# Side-chain swaps in a nanobody against a tail assembly chaperone

The target is a tail assembly chaperone from Ktedonobacteraceae, possibly just one domain of it.

Target sequence: MSEQFLFDDFFVAQDASDEGELIEVEINDRLVPVYIKRGLSFEDKAAAKAVGVKQRVKPNGEVEIVSMDEAAFAVELLYRCIVSWPFVYSSGRKVPVSRENIRLMLSEGAEAVAQVLLQRINKKREAKQPFTTPSE

Starting nanobody, numbered sequentially along the chain: EVQLVESGGGVVQPGGSLRLSCAASGSTSSILNMAWYRQAPGKQRELVALIEVFGDTKSADSVKGRFTISRVNAKDTVYLQMNSLRPEDTALYYCYMRVFRWGGGEEYWGQGTLVTVSS

Predicted complex (target, then binder):
């Protein structure tokens, strides 16, 4: 009993109160605060691959990645990763985080957010130190 | 602009091992895929091993169980561990990276590192 298998160490949190991790992204010469998920679930990753990765079966039976639809991949990735963004309509109503609205972002802005997300995905998480073992 | 620098090639006896390295320099924050390809004289360039965007790996049947592709996230370095080398593995080995761009990705190739398997 010297070690627990804590949910947060093995699962992606789905807590509605979790606002996510703040990132600041430069879009149209302004810093835009965006909140992103702390990690992607298996389902999130699978969904992004399904829309953005084109494959074929090689003569040797292996699956080969033939092409990537980077825009489709990025739209799905952003949709799955963004918890909230600060954009509003002229009425003051919040712009919902949706695939349609992500497709309407200025390309430089959408690319900047996608690049931050991909950078985090490409990072290898360091092995965490063991948590303090609870005695009770 | 990304530049890829391969190292680790050389001459090795059948049954031996080599480890190829590919270090990326420049702006590499948005790498989608990393791979090793090879081309033997008179043959088509072929995929040897691939790391897809979320880290899953794939390899050609001809090297499965013998070659392992891996990466070091902090350095944007990809490795190819080649074990149980055979004469037919003799080739020029190329590092490949695909980098994200909203309007279509950019592909980068290294200059290649020669692997010769002979007694």
């Amino acid at each position: 009993m010297s070690e627990q298998f804590l949910f947060d160490d093995f699962f992606v949190a789905q807590d509605a109160s979790d606002e996510g991790e703040l990132i600041e992204v430069e879009i149209n010469d302004r810093l835009v605060p965006v909140y992103i998920k702390r990690g992607l679930s298996f389902e999130d990753k699978a969904a992004a691959k399904a829309v953005g990765v084109k494959q074929r079966v090689k003569p040797n039976g292996e699956v080969e990645i033939v092409s990537m639809d980077e825009a489709a991949f990025a739209v799905e990735l952003l949709y799955r990763c963004i918890v909230s963004w600060p954009f509003v309509y002229s009425s003051g109503r919040k712009v919902p985080v949706s695939r349609e609205n992500i497709r309407l972002m200025l390309s430089e802005g959408a690319e900047a957010v996608a690049q931050v997300l991909l950078q985090r995905i490409n990072k290898k998480r360091e092995a965490k130190q063991p948590f303090t073992t609870p005695s009770e | 602009e990304v530049q890829l620098v391969e190292s680790g090639g050389g001459v090795v006896q059948p049954g031996g091992s080599l480890r190829l390295s590919c270090a990326a320099s420049g702006s590499t924050s948005s790498i989608l895929n990393m791979a090793w390809y090879r081309q033997a004289p008179g043959k088509q360039r072929e995929l040897v091993a691939l790391i897809e965007v979320f880290g899953d790996t794939k390899s050609a049947d001809s090297v499965k169980g013998r070659f392992t592709i891996s990466r070091v996230n902090a350095k944007d370095t990809v490795y190819l561990q080649m074990n149980s080398l055979r004469p037919e593995d003799t080739a020029l080995y190329y590092c490949y990276m695909r980098v994200f761009r909203w309007g279509g990705g950019e592909e980068y190739w290294g200059q290649g590192t020669l692997v010769t398997v002979s007694s």

Every structure and binding outcome here comes from prediction, and none has been measured.

## S30G and G105H

Problem: In the binder's CDR1, S30 grazes target Q115, L118 and N122, while in CDR3 the G105 backbone hydrogen-bonds to target E70. What happens with S30G and G105H together?

Solution: The mutant underperforms in silico, so the starting design remains the parent, the best design so far. No reliable pose emerges. Histidine may crowd a spot suited to glycine, but either swap could be responsible.

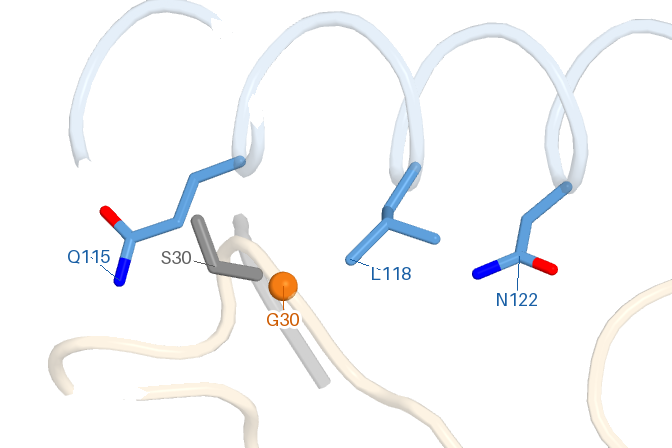
S30G beside target Q115, L118 and N122, with the old side chain in gray, the new in orange and target residues in blue. The close-ups each come from a single predicted structure, whose polar contacts are dashed; some don't hold up in repeat predictions, and the text doesn't count them.

## S29D and F54Y

Problem: Binder S29 in CDR1 rests against target Q119, and F54 in CDR2 nestles among target K45, A48, K49, F73, L77 and I121. How do the more polar S29D and F54Y fare?

Solution: Predicted binding is weaker. D29 only skims the target. Y54 hydrogen-bonds to the target's K45 backbone but loses A48 and L77, and binder D56 loses its salt bridge to target K49. The new bond probably cannot repay those losses.

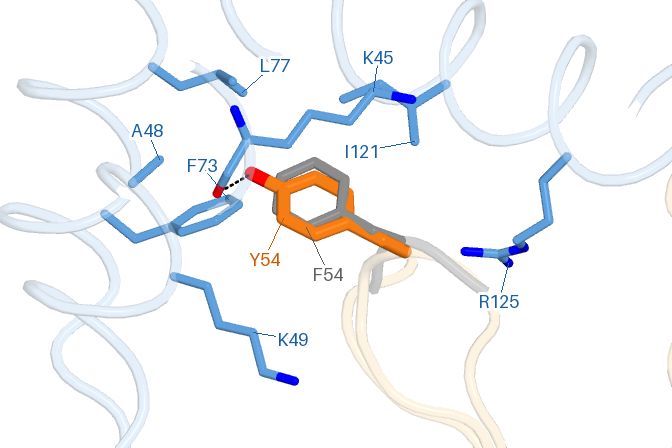
F54Y among target K45, A48, K49, F73, L77 and I121.

## V53A and S59Q

Problem: In CDR2, binder V53 leans on target F73, and S59 brushes target E62. What follows from V53A with S59Q?

Solution: The modelled interaction gets much weaker, and the binder cannot be placed with confidence. Trimming valine may remove useful hydrophobic contact with target F73, though the glutamine's effect cannot be separated out.

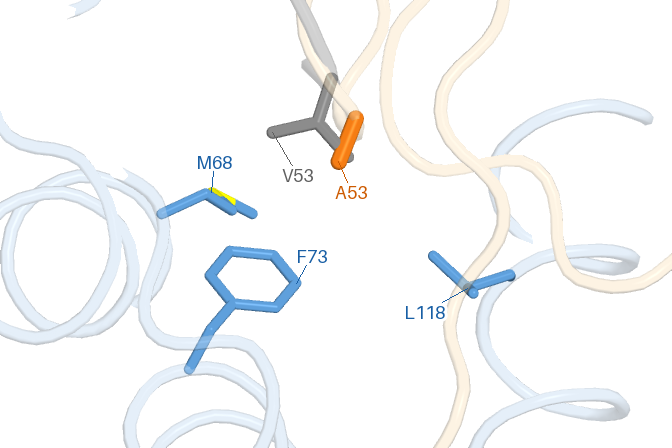
V53A near target M68, F73 and L118.

## N33A and G104R

Problem: Binder N33 in CDR1 lightly touches target M68, as G104 in CDR3 does target E70. What do N33A and G104R change?

Solution: This mutant underperforms the parent in silico. A33 has no lasting target contact, and R104 forms no salt bridge with target E70 despite their opposite charges. Binder R71 also ends up near target R125, where repulsion may contribute.

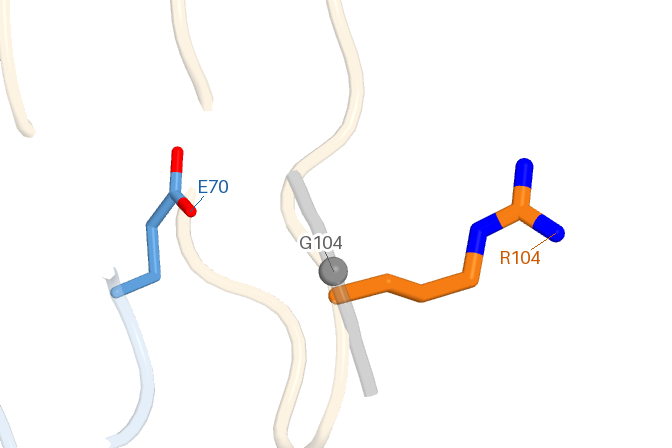
G104R next to target E70.

## G105Y

Problem: Binder G105 hydrogen-bonds to target E70 through its backbone. What does G105Y do on its own?

Solution: Predicted binding is far weaker, with no trustworthy pose to inspect. Glycine allows tight approaches and unusual backbone angles, and CDR3 may depend on one or both here.

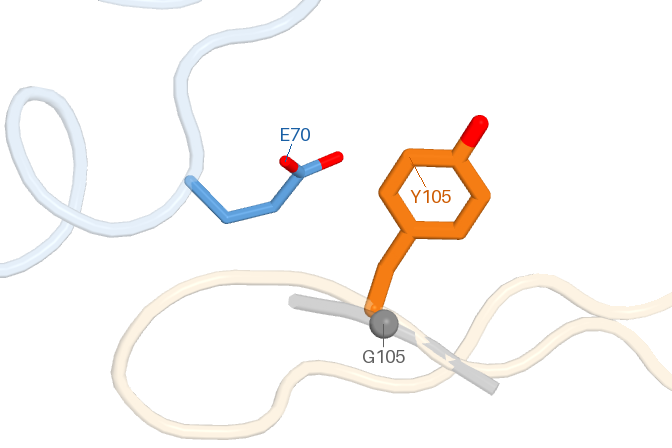
G105Y next to target E70.

## K58I

Problem: Binder K58 in CDR2 has no consistent contact with the target. Does the hydrophobic swap K58I make a difference?

Solution: The modelled interaction is about the same, so the parent stays. I58 reaches target V63, but binder I31 loses its hydrogen bond to target N122, and binder V53 leaves target F73. Gains and losses across the interface seem to cancel.

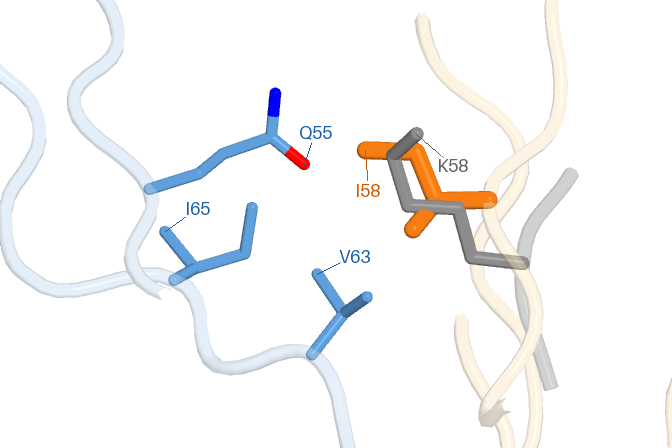
K58I with target Q55, V63 and I65.

## F54Y

Problem: Binder F54 occupies a largely hydrophobic pocket lined by target A48, F73, L77 and I121, along with K45 and K49. What does F54Y do without a partner swap?

Solution: It underperforms by a wide margin in silico and yields no dependable pose. Tyrosine adds only a hydroxyl, which suggests that the pocket resists the extra polarity or length. The contacts do not explain why the loss is smaller alongside S29D.

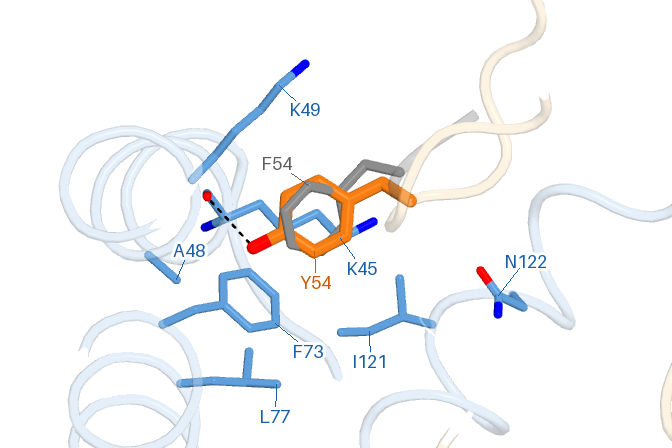
F54Y with target K45, A48, K49, F73, L77, I121 and N122.

## W102V

Problem: In CDR3, binder W102 spreads across target A74, V75, S107, A110 and E111. How does the much smaller side chain of W102V fare?

Solution: Predicted binding is stronger, and this mutant becomes the parent. V102 still touches target E111, and its backbone now hydrogen-bonds to both E111 and the target's A71 backbone. The compact side chain probably lets the loop settle closer to these helices, outweighing lost packing by binder S29 and L50.

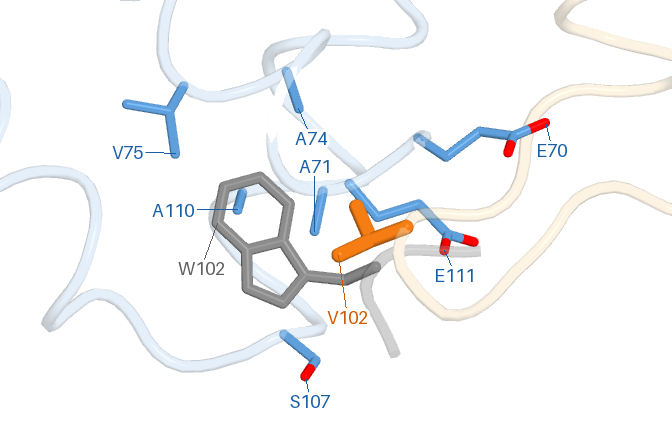
W102V among target A71, A74, V75, S107, A110 and E111.

## F54E and F100D

Problem: Binder F54 fills its pocket by target F73, while F100 in CDR3 lies against target E70, A74, E111, A114 and L118. What if both become acids, through F54E and F100D?

Solution: The modelled interaction gets far weaker, and no convincing pose is found. Burying a charge is costly even near lysines, and D100 would face the target's acidic E70 and E111. Either swap could plausibly do the damage.

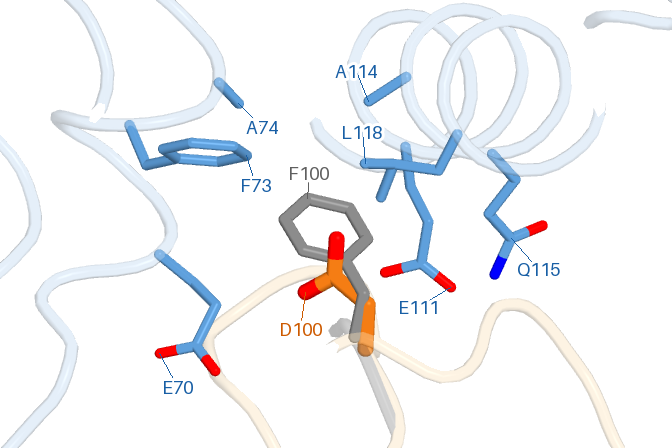
F100D laid onto the parent's pose, near target E70, F73, A74, E111, A114 and L118.

## E52D

Problem: Binder E52 in CDR2 forms a salt bridge with target K49. Does shortening the acid with E52D matter?

Solution: Predicted binding is essentially unchanged, and the swap is not kept. D52 preserves the salt bridge while neighboring contacts shuffle. The flexible lysine can apparently meet an acid of either length.

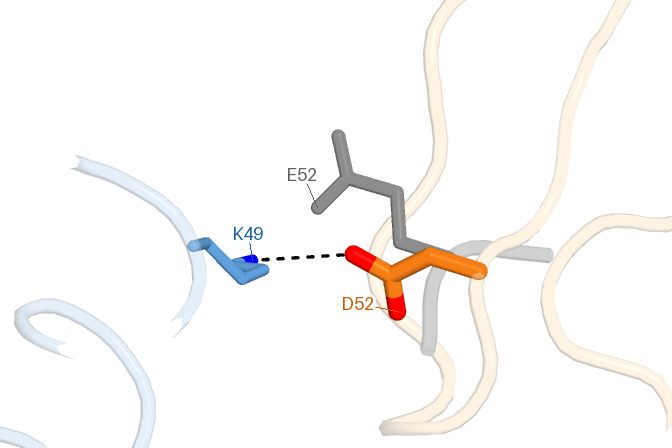
E52D beside target K49.

## I31A and G55T

Problem: The backbone of binder I31 in CDR1 hydrogen-bonds to target N122, and G55 in CDR2 just reaches target R125. What comes of I31A plus G55T?

Solution: The mutant ties with the parent in silico and is set aside. A31 loses the hydrogen bond, but binder S29 makes one to target N122 instead, and T55 rests on target R125. These contacts may compensate.

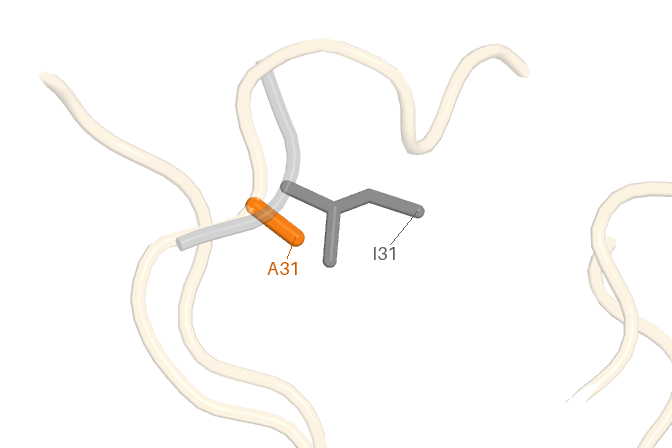
I31A, with no target residue near enough to draw.

## F54I

Problem: The ring of binder F54 contacts target K45, A48, K49, F73, L77 and I121. How does F54I, hydrophobic but branched, compare?

Solution: Predicted binding is much weaker. I54 retains target K45, F73 and I121 but misses A48, K49 and L77, and binder V53 shifts off target F73. Hydrophobicity alone seems insufficient: taken with tyrosine, this points to a pocket matched to phenylalanine's flat, nonpolar ring.

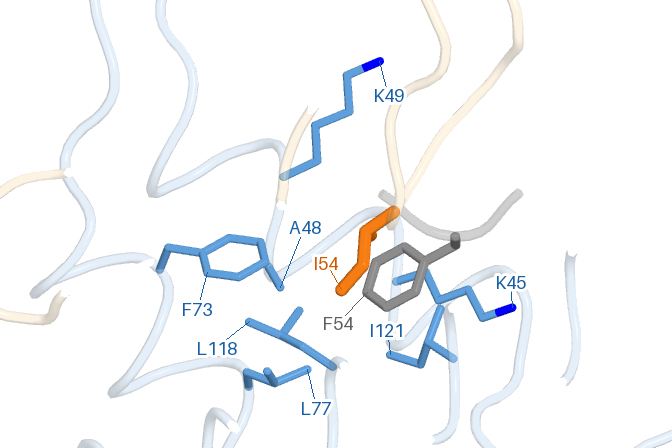
F54I among target K45, A48, K49, F73, L77 and I121.

## S30T and G103S

Problem: In the current parent, binder S30 touches target Q115 and L118 and hydrogen-bonds to the Q115 backbone. G103 in CDR3 has no stable target contact. What is the effect of S30T with G103S?

Solution: The mutant outperforms in silico, and both swaps pass into the parent. T30 hydrogen-bonds to target Q115 through backbone and side chain while staying against L118. The binder's F100 backbone also bonds to Q115. Threonine keeps serine's hydroxyl and adds a methyl that may steady this arrangement. S103 remains off the target, but could contribute by shaping its loop.

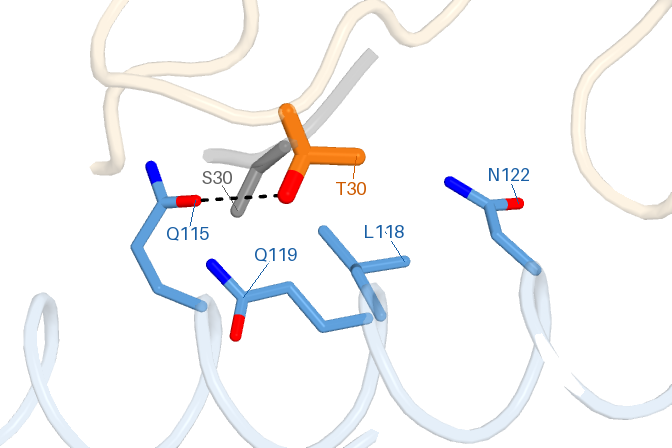
S30T with target Q115, L118, Q119 and N122.

## S29N and L50V

Problem: In this parent, binder S29 grazes target Q115, and L50 in CDR2 sits against target I65. Where do S29N and L50V lead?

Solution: The modelled interaction holds about level, leaving the parent in place. N29 touches Q115 just as lightly, and V50 no longer reaches I65. That leucine contact appears to carry little weight.

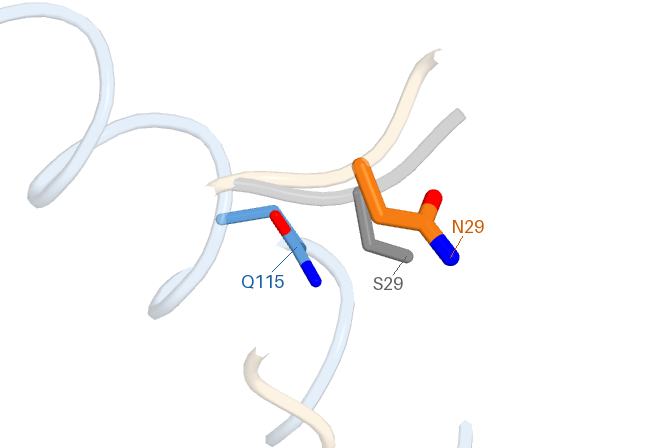
S29N near target Q115.

## L32F and N33M

Problem: In CDR1, binder L32 lies against target M68 and E70, while N33 now has no regular target contact. What happens with L32F and N33M?

Solution: The modelled interaction gets stronger, making this mutant the parent. F32 keeps the leucine's contacts and adds the target's V53 and F73, while M33 settles on target M68. Binder F100 also reaches target F73, and binder K58 hydrogen-bonds to target Q55. Fuller coverage of this hydrophobic patch is the likely reason, though the credit belongs to the pair.

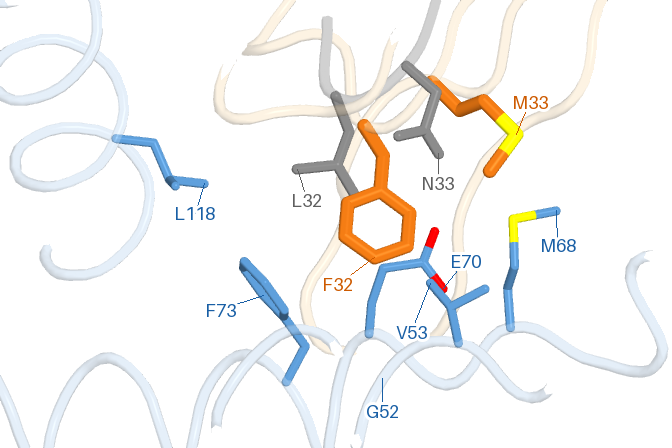
L32F and N33M among target V53, M68, E70, F73 and L118.

## S29L and K58I

Problem: Binder S29 still skims target Q115, and K58 now touches and hydrogen-bonds to target Q55. How do the hydrophobic swaps S29L and K58I compare?

Solution: Predicted binding stays much the same, and neither swap is kept. L29 rests on target Q115 and I58 on target Q55 and V63, but isoleucine cannot make the lysine's hydrogen bond. Extra packing here may merely replace what is given up.

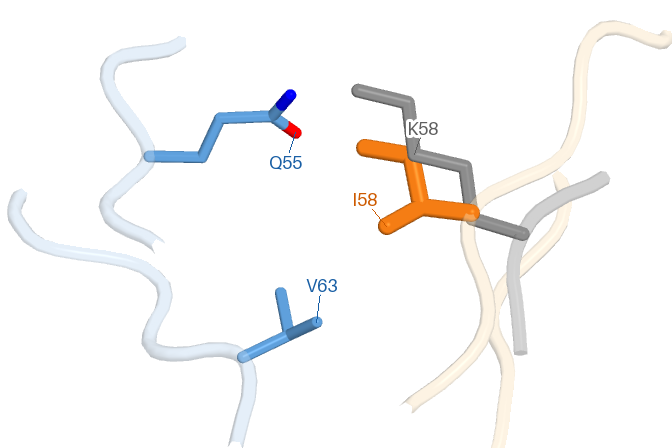
K58I beside target Q55 and V63.

## Y96H and G105Y

Problem: In CDR3, binder Y96 brushes target M68, and the G105 backbone still bonds to target E70. What do Y96H and G105Y do in this parent?

Solution: The mutant underperforms heavily in silico. H96 loses touch with the target, and Y105 presses against E70 without the backbone bond. Binder T30 also loses its hydrogen bonds to target Q115. Y96H may share the blame, but the result fits the earlier signs that position 105 needs glycine.

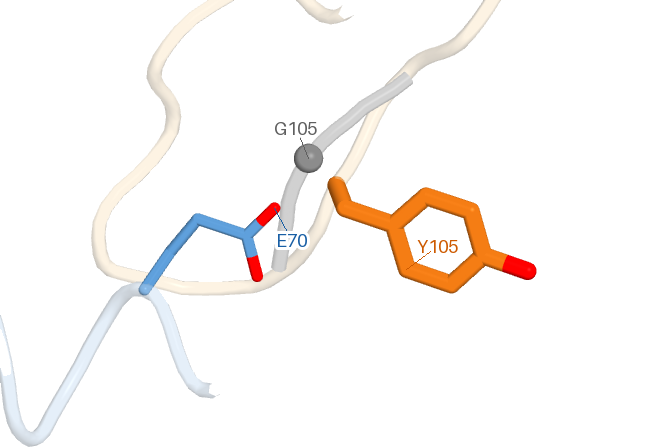
G105Y alongside target E70.

## R101G

Problem: Binder R101 in CDR3 forms a salt bridge with target E111 in the starting design, but now only grazes target E70, E111 and Q115. What does removing its side chain with R101G do?

Solution: Predicted binding is far weaker, so the arginine stays. G101 just brushes target M68, and the hydrogen bonds from binder K58 to target Q55 and binder F100 to target Q115 disappear. Arginine's own contacts hardly explain so large a drop. Glycine may loosen the loop, or the positive charge may matter near this acidic surface.

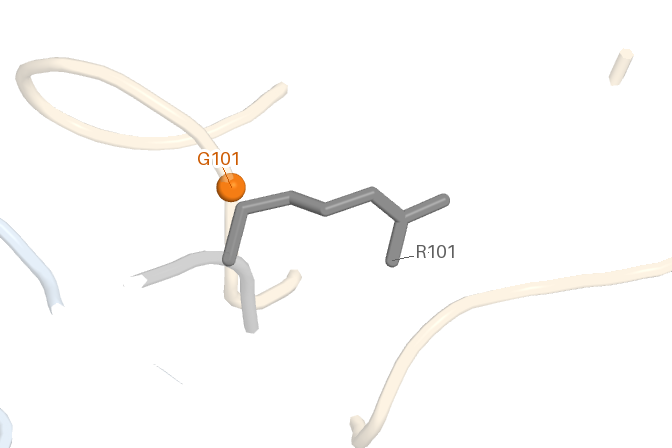
R101G, with the old binder laid onto the new pose and no target residue near enough to draw.

## What this target wants from a binder

The best design carries S30T, L32F, N33M, W102V and G103S. It far outperforms the starting nanobody in silico, and its interface is predicted with confidence.

Final sequence: EVQLVESGGGVVQPGGSLRLSCAASGSTSTIFMMAWYRQAPGKQRELVALIEVFGDTKSADSVKGRFTISRVNAKDTVYLQMNSLRPEDTALYYCYMRVFRVSGGEEYWGQGTLVTVSS

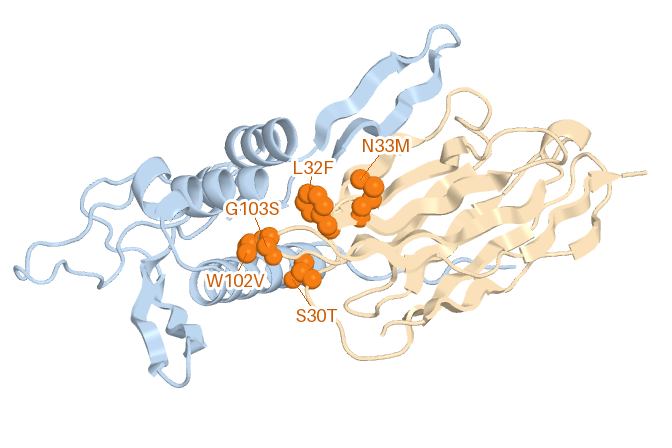
The final complex, with the target in pale blue, the binder in pale orange and side chains that differ from the start as orange spheres.

The predictions favor a hydrophobic core around target F73, built from binder F32, V53, F54 and F100, with M33 covering target M68. The evidence is clearest at binder position 54, where phenylalanine beats both tyrosine and isoleucine. Bulk does not suit every site, however: at position 102, a compact valine is preferred to tryptophan, probably because it lets the backbone bond to target A71 and E111.

Around that core, the favored design pairs polar groups with the target. Binder E52 and D56 meet target K49, with either acid serving at position 52. Binder R98 and the G105 backbone meet target E70, and binder T30 hydrogen-bonds to target Q115. The swaps tried at binder positions 31, 50, 55 and 58 make little predicted difference.

The predictions argue against replacing binder F54, putting a bulky residue at 105 or reducing R101 to glycine. On the less direct evidence of paired swaps, they also discourage shrinking binder V53 or placing an acid at position 100.